# Side-chain swaps in a nanobody directed at a Nocardia helical bundle

A lone tryptophan marked the site, lying in a loop beside a helical surface of mixed charged and nonpolar residues. It belonged to the target, a three-helix bundle dimerization domain-containing protein from Nocardia, possibly represented here by just one domain.

Target sequence: MGEKEKVQIRNITDRLTRRHPELPAATVAAAVQRSHADFANASVRDFVPILVERRARSVLTAPRWEVRAR

Starting nanobody (VHH) binder: QVQLQESGGGLVQTGGSLRLSCKASGRISDDFRFAWSRQAPGKQREFVASIPLFLSLKYYSGSVKGRFTVSRDNAKETVYLQMNDLKPEDSAVYYCAARDVFRGGGGIEDYQYWGRGTQVTVSS

All structures and outcomes were computed by structure prediction, and binding was never measured. Numbering runs sequentially along each chain, without an antibody scheme. Each variant was compared with the parent sequence, the best design up to that point.

(1) The first variant changed binder aspartate 30 to asparagine in CDR1 and leucine 55 to methionine in CDR2. Neither had assignable contacts, because the starting binder could not be placed reliably. Computed binding stayed about level, and the parent sequence stood. Asn30 hydrogen-bonded to target Asp38 and Met55 lay against target Ala31 and Val59, without evident benefit.

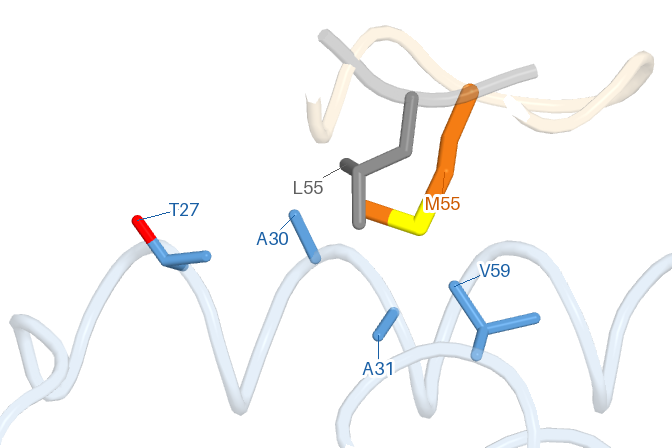
Leucine 55 (gray) to methionine (orange), with target Thr27, Ala30, Ala31 and Val59 in blue. Here and below, any dashes link polar atoms that lie close in one sampled model; only those that persist from model to model count as bonds in the text.

(2) Swapping binder leucine 55 to phenylalanine, again with no known contacts, left predicted binding essentially unchanged. The complex remained uncertain, suggesting that a larger nonpolar group here was insufficient to settle it.

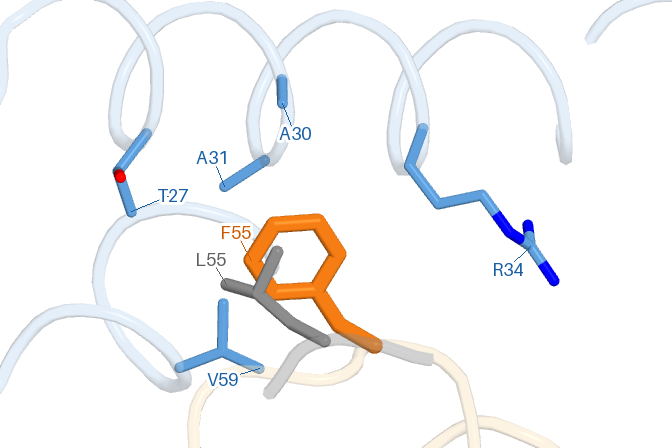
Leucine 55 to phenylalanine, near target Ala30, Ala31 and Val59.

(3) Two CDR2 swaps, proline 52 to asparagine and tyrosine 59 to arginine, were made in the still unplaced binder. The variant was far more likely to bind, by the model, and became the parent sequence. Asn52 hydrogen-bonded to the backbone of target Val59, while binder Arg59 rested on target Ala62. Asparagine offers a hydrogen-bond donor that proline lacks, which may have helped, but the two contributions could not be separated.

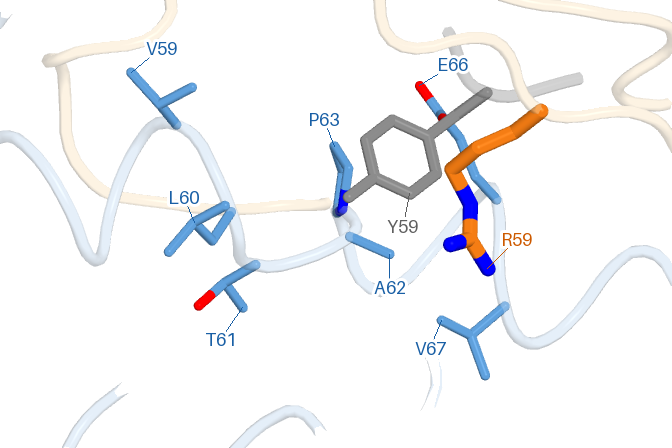
Tyrosine 59 to arginine, beside target Leu60, Ala62 and Pro63.

(4) In CDR3, valine 101 to arginine replaced a side chain touching target Ser58 and Val59. Computed binding fell sharply. Arg101 formed a salt bridge with target Asp38 but approached target Arg34 and Arg55, whose bridges to binder Asp30 and Asp31 disappeared. Repulsion between like charges probably outweighed the new pairing.

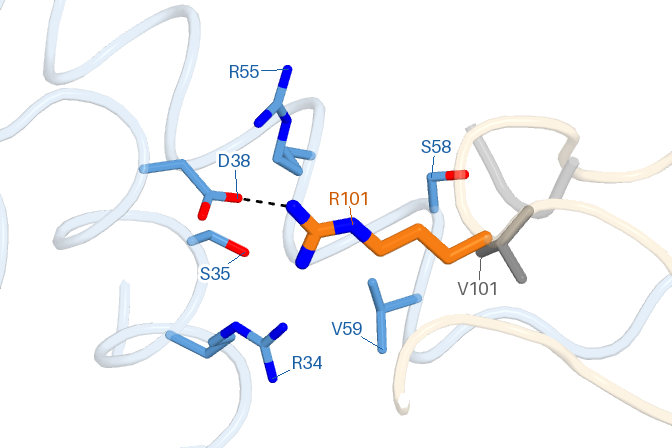
Valine 101 to arginine, among target Arg34, Asp38 and Arg55.

(5) Glycine 106 to isoleucine altered a CDR3 residue whose backbone hydrogen-bonded to those of target Arg64 and Trp65. The result was a poorer predicted binder. Ile106 met target Arg54 instead, and the backbone pairing was gone, perhaps because it relied on glycine's flexibility.

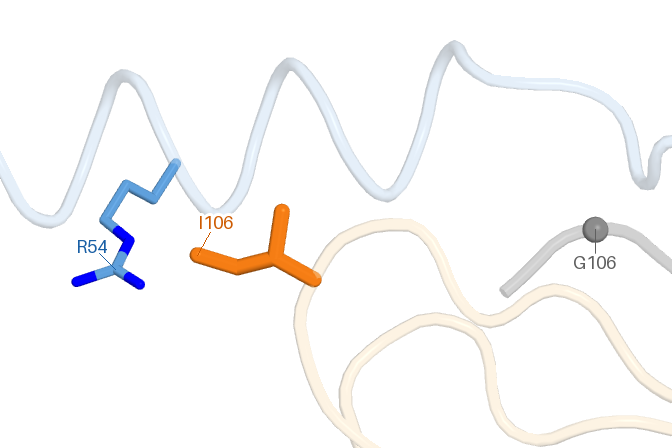
Glycine 106 to isoleucine near target Arg54, with the old binder superposed on the new pose.

(6) The same backbone-pairing position was changed again, glycine 106 to histidine. This variant was predicted to bind worse. His106 kept the pairing and touched target Pro63 and Arg64, but binder Glu109 lost its salt bridge to that arginine. Both replacements also drew binder Val101 off target Ser58, suggesting that added bulk disturbed the wider loop.

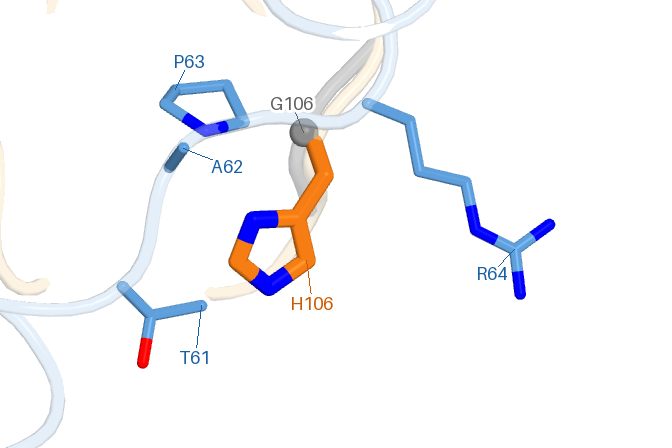
Glycine 106 to histidine, beside target Pro63 and Arg64.

(7) Binder arginine 59 to phenylalanine exchanged the residue resting on target Ala62. Computed binding went down. The ring covered target Thr61, Ala62 and Pro63, but the binder shifted and its framework Phe47 left target Glu66 and Ala69. A flexible, charged side chain apparently suited this position better.

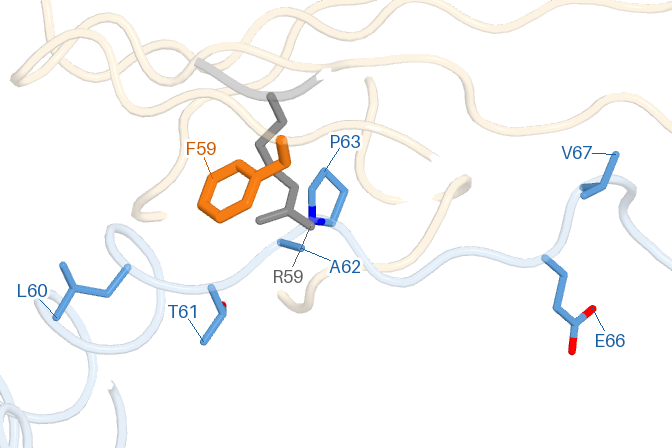
Arginine 59 to phenylalanine, with target Thr61, Ala62 and Pro63.

(8) In CDR1, arginine 33 to tyrosine replaced a residue that touched target Pro63 and formed a salt bridge with target Glu66. By the model, binding became much less likely. No dependable arrangement emerged, so the cause was unclear, although a rigid ring may have fitted poorly.

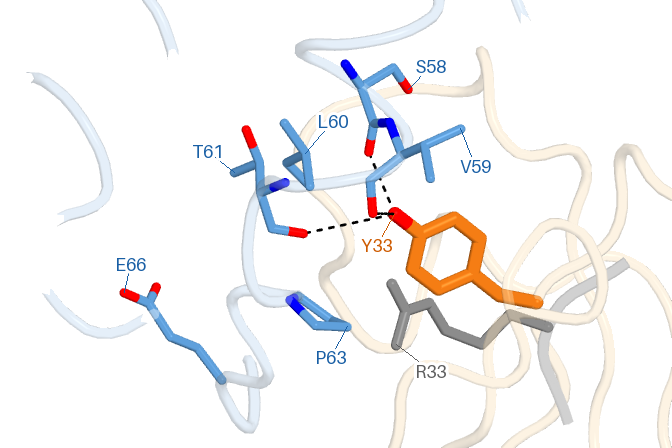
Arginine 33 to tyrosine, near target Pro63 and Glu66.

(9) Serine 50 to aspartate changed a CDR2 residue hydrogen-bonded to target Glu66. The variant was a poorer predicted binder. Asp50 lay against target Pro63 instead, plausibly because a carboxylate would repel the glutamate to which the hydroxyl had bonded.

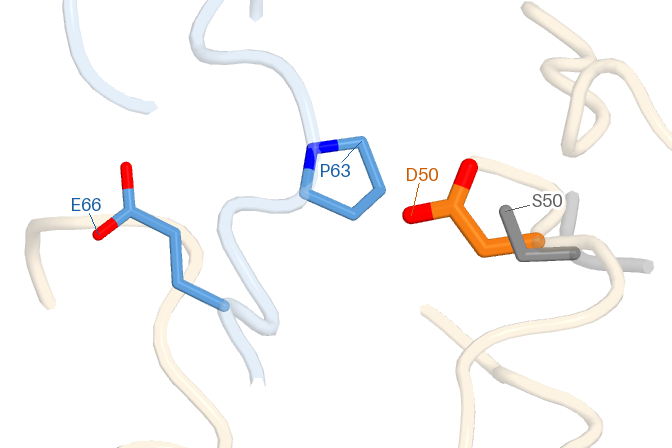
Serine 50 to aspartate, with target Pro63 and Glu66.

(10) Two CDR2 swaps followed, serine 50 to tyrosine and leucine 57 to threonine. The serine had bonded to target Glu66, and the leucine had grazed target Thr27, Val59 and Leu60. Predicted binding declined. Tyr50 leaned on Glu66, Thr57 made no lasting contact, and the binder moved. Crowding by tyrosine or loss of the leucine could have been responsible.

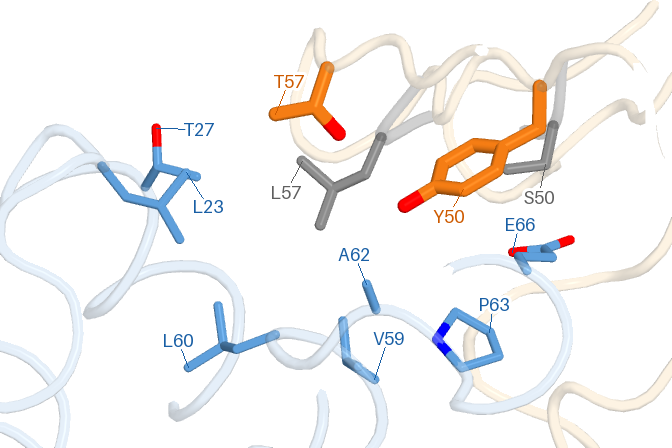
Serine 50 to tyrosine and leucine 57 to threonine, near target Thr27, Leu60 and Glu66.

(11) Phenylalanine 54 to tryptophan in CDR2 accompanied phenylalanine 102 to glycine in CDR3. The first ring had contacted target Arg34 and Val59, the second target Arg55, Ser58 and Val59. The pair was predicted to bind worse. Trp54 additionally reached target Ser35 and Arg55, whereas Gly102 made only a backbone hydrogen bond to Ser58. Removing a ring may have cost more than enlarging the other returned.

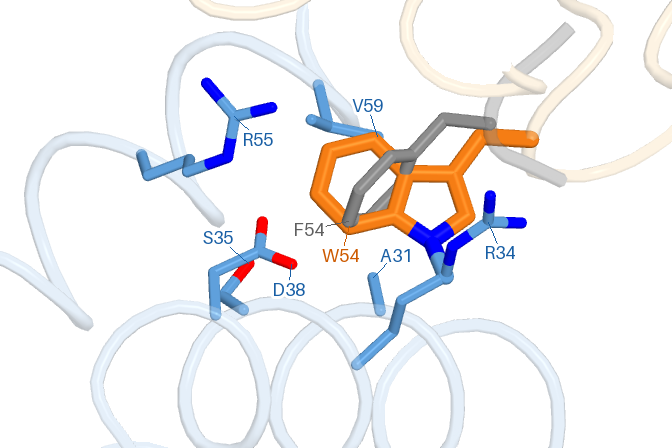
Phenylalanine 54 to tryptophan, among target Arg34, Ser35, Arg55 and Val59.

(12) Binder arginine 33 to threonine was combined with isoleucine 108 to glutamate in CDR3. The arginine had engaged target Pro63 and Glu66, and the isoleucine target Trp65. Computed binding hardly moved, and neither swap was kept. Thr33 had no consistent partner, Glu108 still touched Trp65, and binder Arg59 gained a salt bridge to target Glu22. Gains and losses seemingly cancelled.

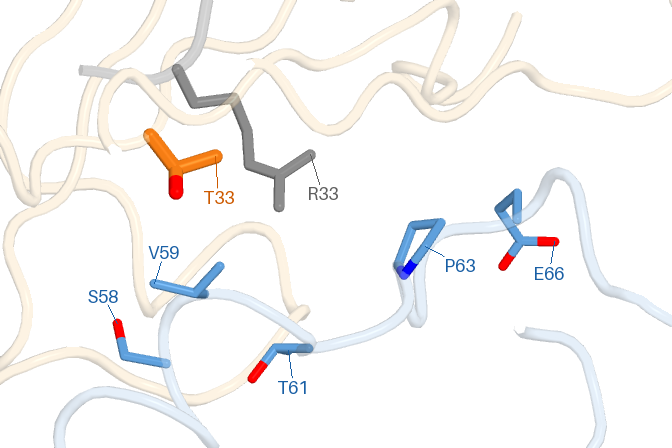
Arginine 33 to threonine, near target Pro63 and Glu66.

(13) Binder serine 50 to arginine and arginine 59 to alanine replaced partners of target Glu66 and Ala62, respectively. This made a far poorer predicted binder, which could no longer be placed with confidence. Bulk at position 50, truncation at 59, or both may have been to blame.

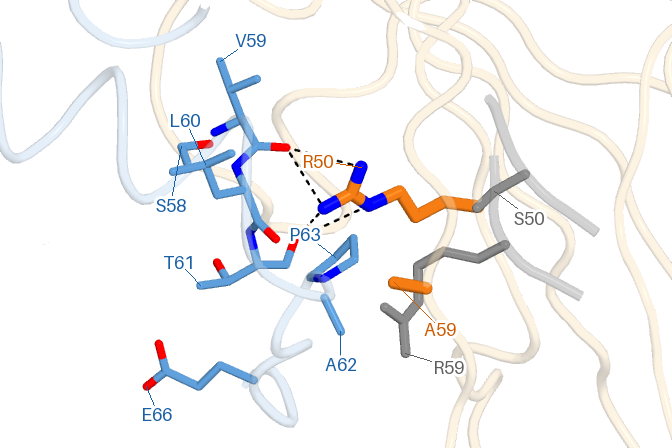
Serine 50 to arginine and arginine 59 to alanine, with target Ala62, Pro63 and Glu66.

(14) Arginine 33 to glutamate reversed the charge of the binder residue that touched target Pro63 and paired with target Glu66. Computed binding rose greatly, and the variant became the parent sequence. Glu33 itself only brushed Pro63, and binder Ser50 and Phe47 let go of Glu66. However, binder Arg59 gained a salt bridge to target Glu22, and both it and Phe47 settled against Pro63. The benefit was probably indirect, although the Glu22 bridge could not explain it alone, having also appeared in variant 12.

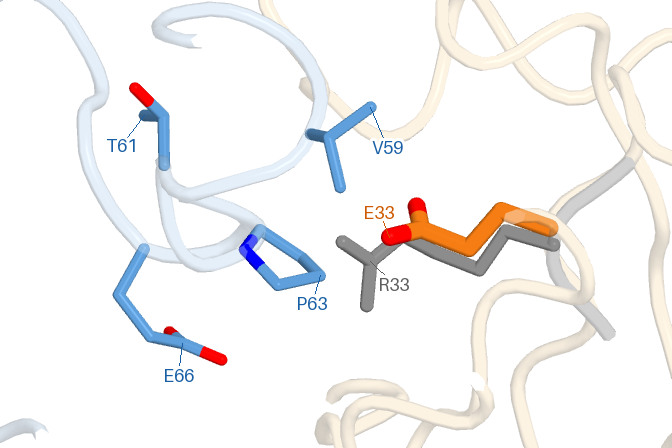
Arginine 33 to glutamate, near target Thr61, Pro63 and Glu66.

(15) Binder asparagine 52 to leucine came with arginine 59 to tyrosine. The asparagine had bonded to the backbone of target Val59, while the arginine had engaged target Glu22, Leu23, Ala62, Pro63 and the Leu60 backbone. The variant was predicted to bind much worse. Leu52 scarcely reached Val59, and Tyr59 kept the Leu60 bond but not the salt bridge. Losing either polar link could have mattered.

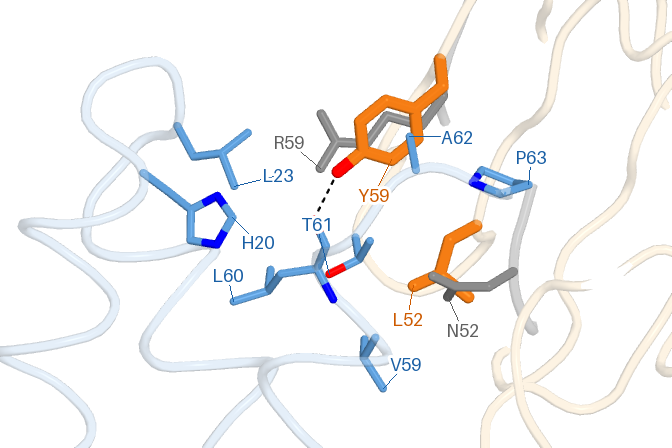
Arginine 59 to tyrosine and asparagine 52 to leucine, beside target Val59, Leu60 and Pro63.

(16) Binder aspartate 31 to glycine, in CDR1, was paired with phenylalanine 54 to methionine. Asp31 had lightly touched target Arg55, and Phe54 had lain on target Arg34 and Val59, with a backbone hydrogen bond to the former. Binding was far less likely, by the model. Met54 kept both neighbours without that bond, and Gly31 had no stable contact. These modest changes did not readily explain so large a drop.

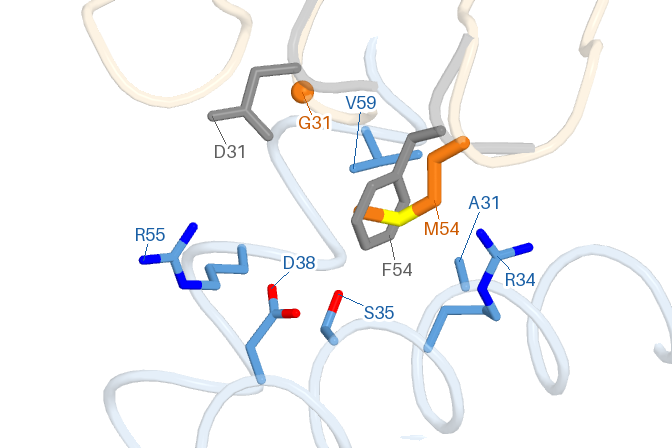
Phenylalanine 54 to methionine and aspartate 31 to glycine, near target Arg34, Arg55 and Val59.

(17) Binder phenylalanine 54 to leucine and arginine 59 to phenylalanine replaced the ring on target Arg34 and Val59 and the partner of target Glu22. Computed binding decreased. Leu54 retained the packing without the backbone bond, while Phe59 covered target Thr61 to Pro63 but bonded to neither Glu22 nor Leu60. Nonpolar contact apparently did not replace the polar links.

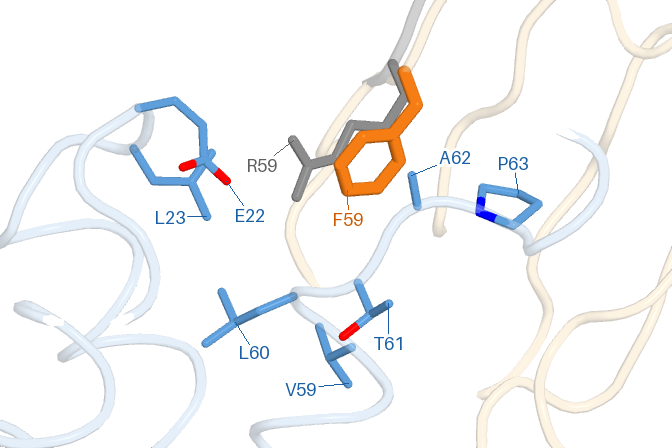
Arginine 59 to phenylalanine, with target Glu22, Leu60, Ala62 and Pro63.

The best design was variant 14, carrying arginine 33 to glutamate, proline 52 to asparagine and tyrosine 59 to arginine. It was predicted to bind far better than the start, with moderate confidence in its modelled interface.

Final sequence: QVQLQESGGGLVQTGGSLRLSCKASGRISDDFEFAWSRQAPGKQREFVASINLFLSLKRYSGSVKGRFTVSRDNAKETVYLQMNDLKPEDSAVYYCAARDVFRGGGGIEDYQYWGRGTQVTVSS

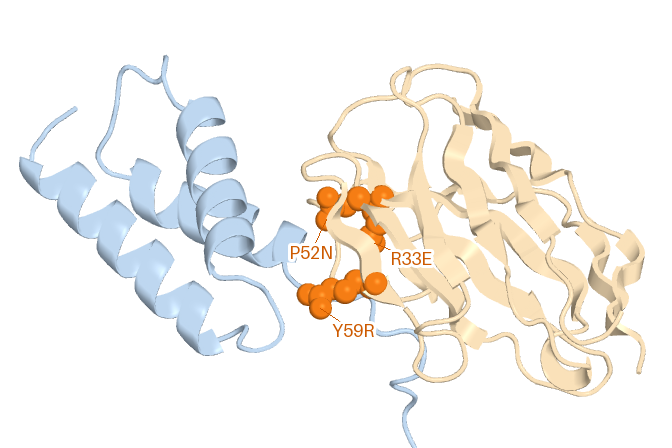
The final complex, with the target pale blue, the binder pale orange and side chains differing from the start as orange spheres.

The predictions favored a binder that covered two nonpolar patches. Binder Phe54, Leu55, Val101 and Phe102 surrounded target Val59, while binder Ser37, Phe47, Ile108, Tyr111 and Trp114 gathered around target Trp65. Polar links completed the interface: binder Asp30 paired with target Arg34, the Asn52 amide met the target backbone, and the long, positive Arg59 reached target Glu22. The predictions also favored glutamate at binder position 33, glycine at 106 and a small, neutral serine at 50. Phenylalanine appeared preferable at 54 and 102, although both were changed only in combination. The binder features to avoid were positive charge at 101, near the target's arginines, an aromatic ring at 33 or 59, and bulk at 106.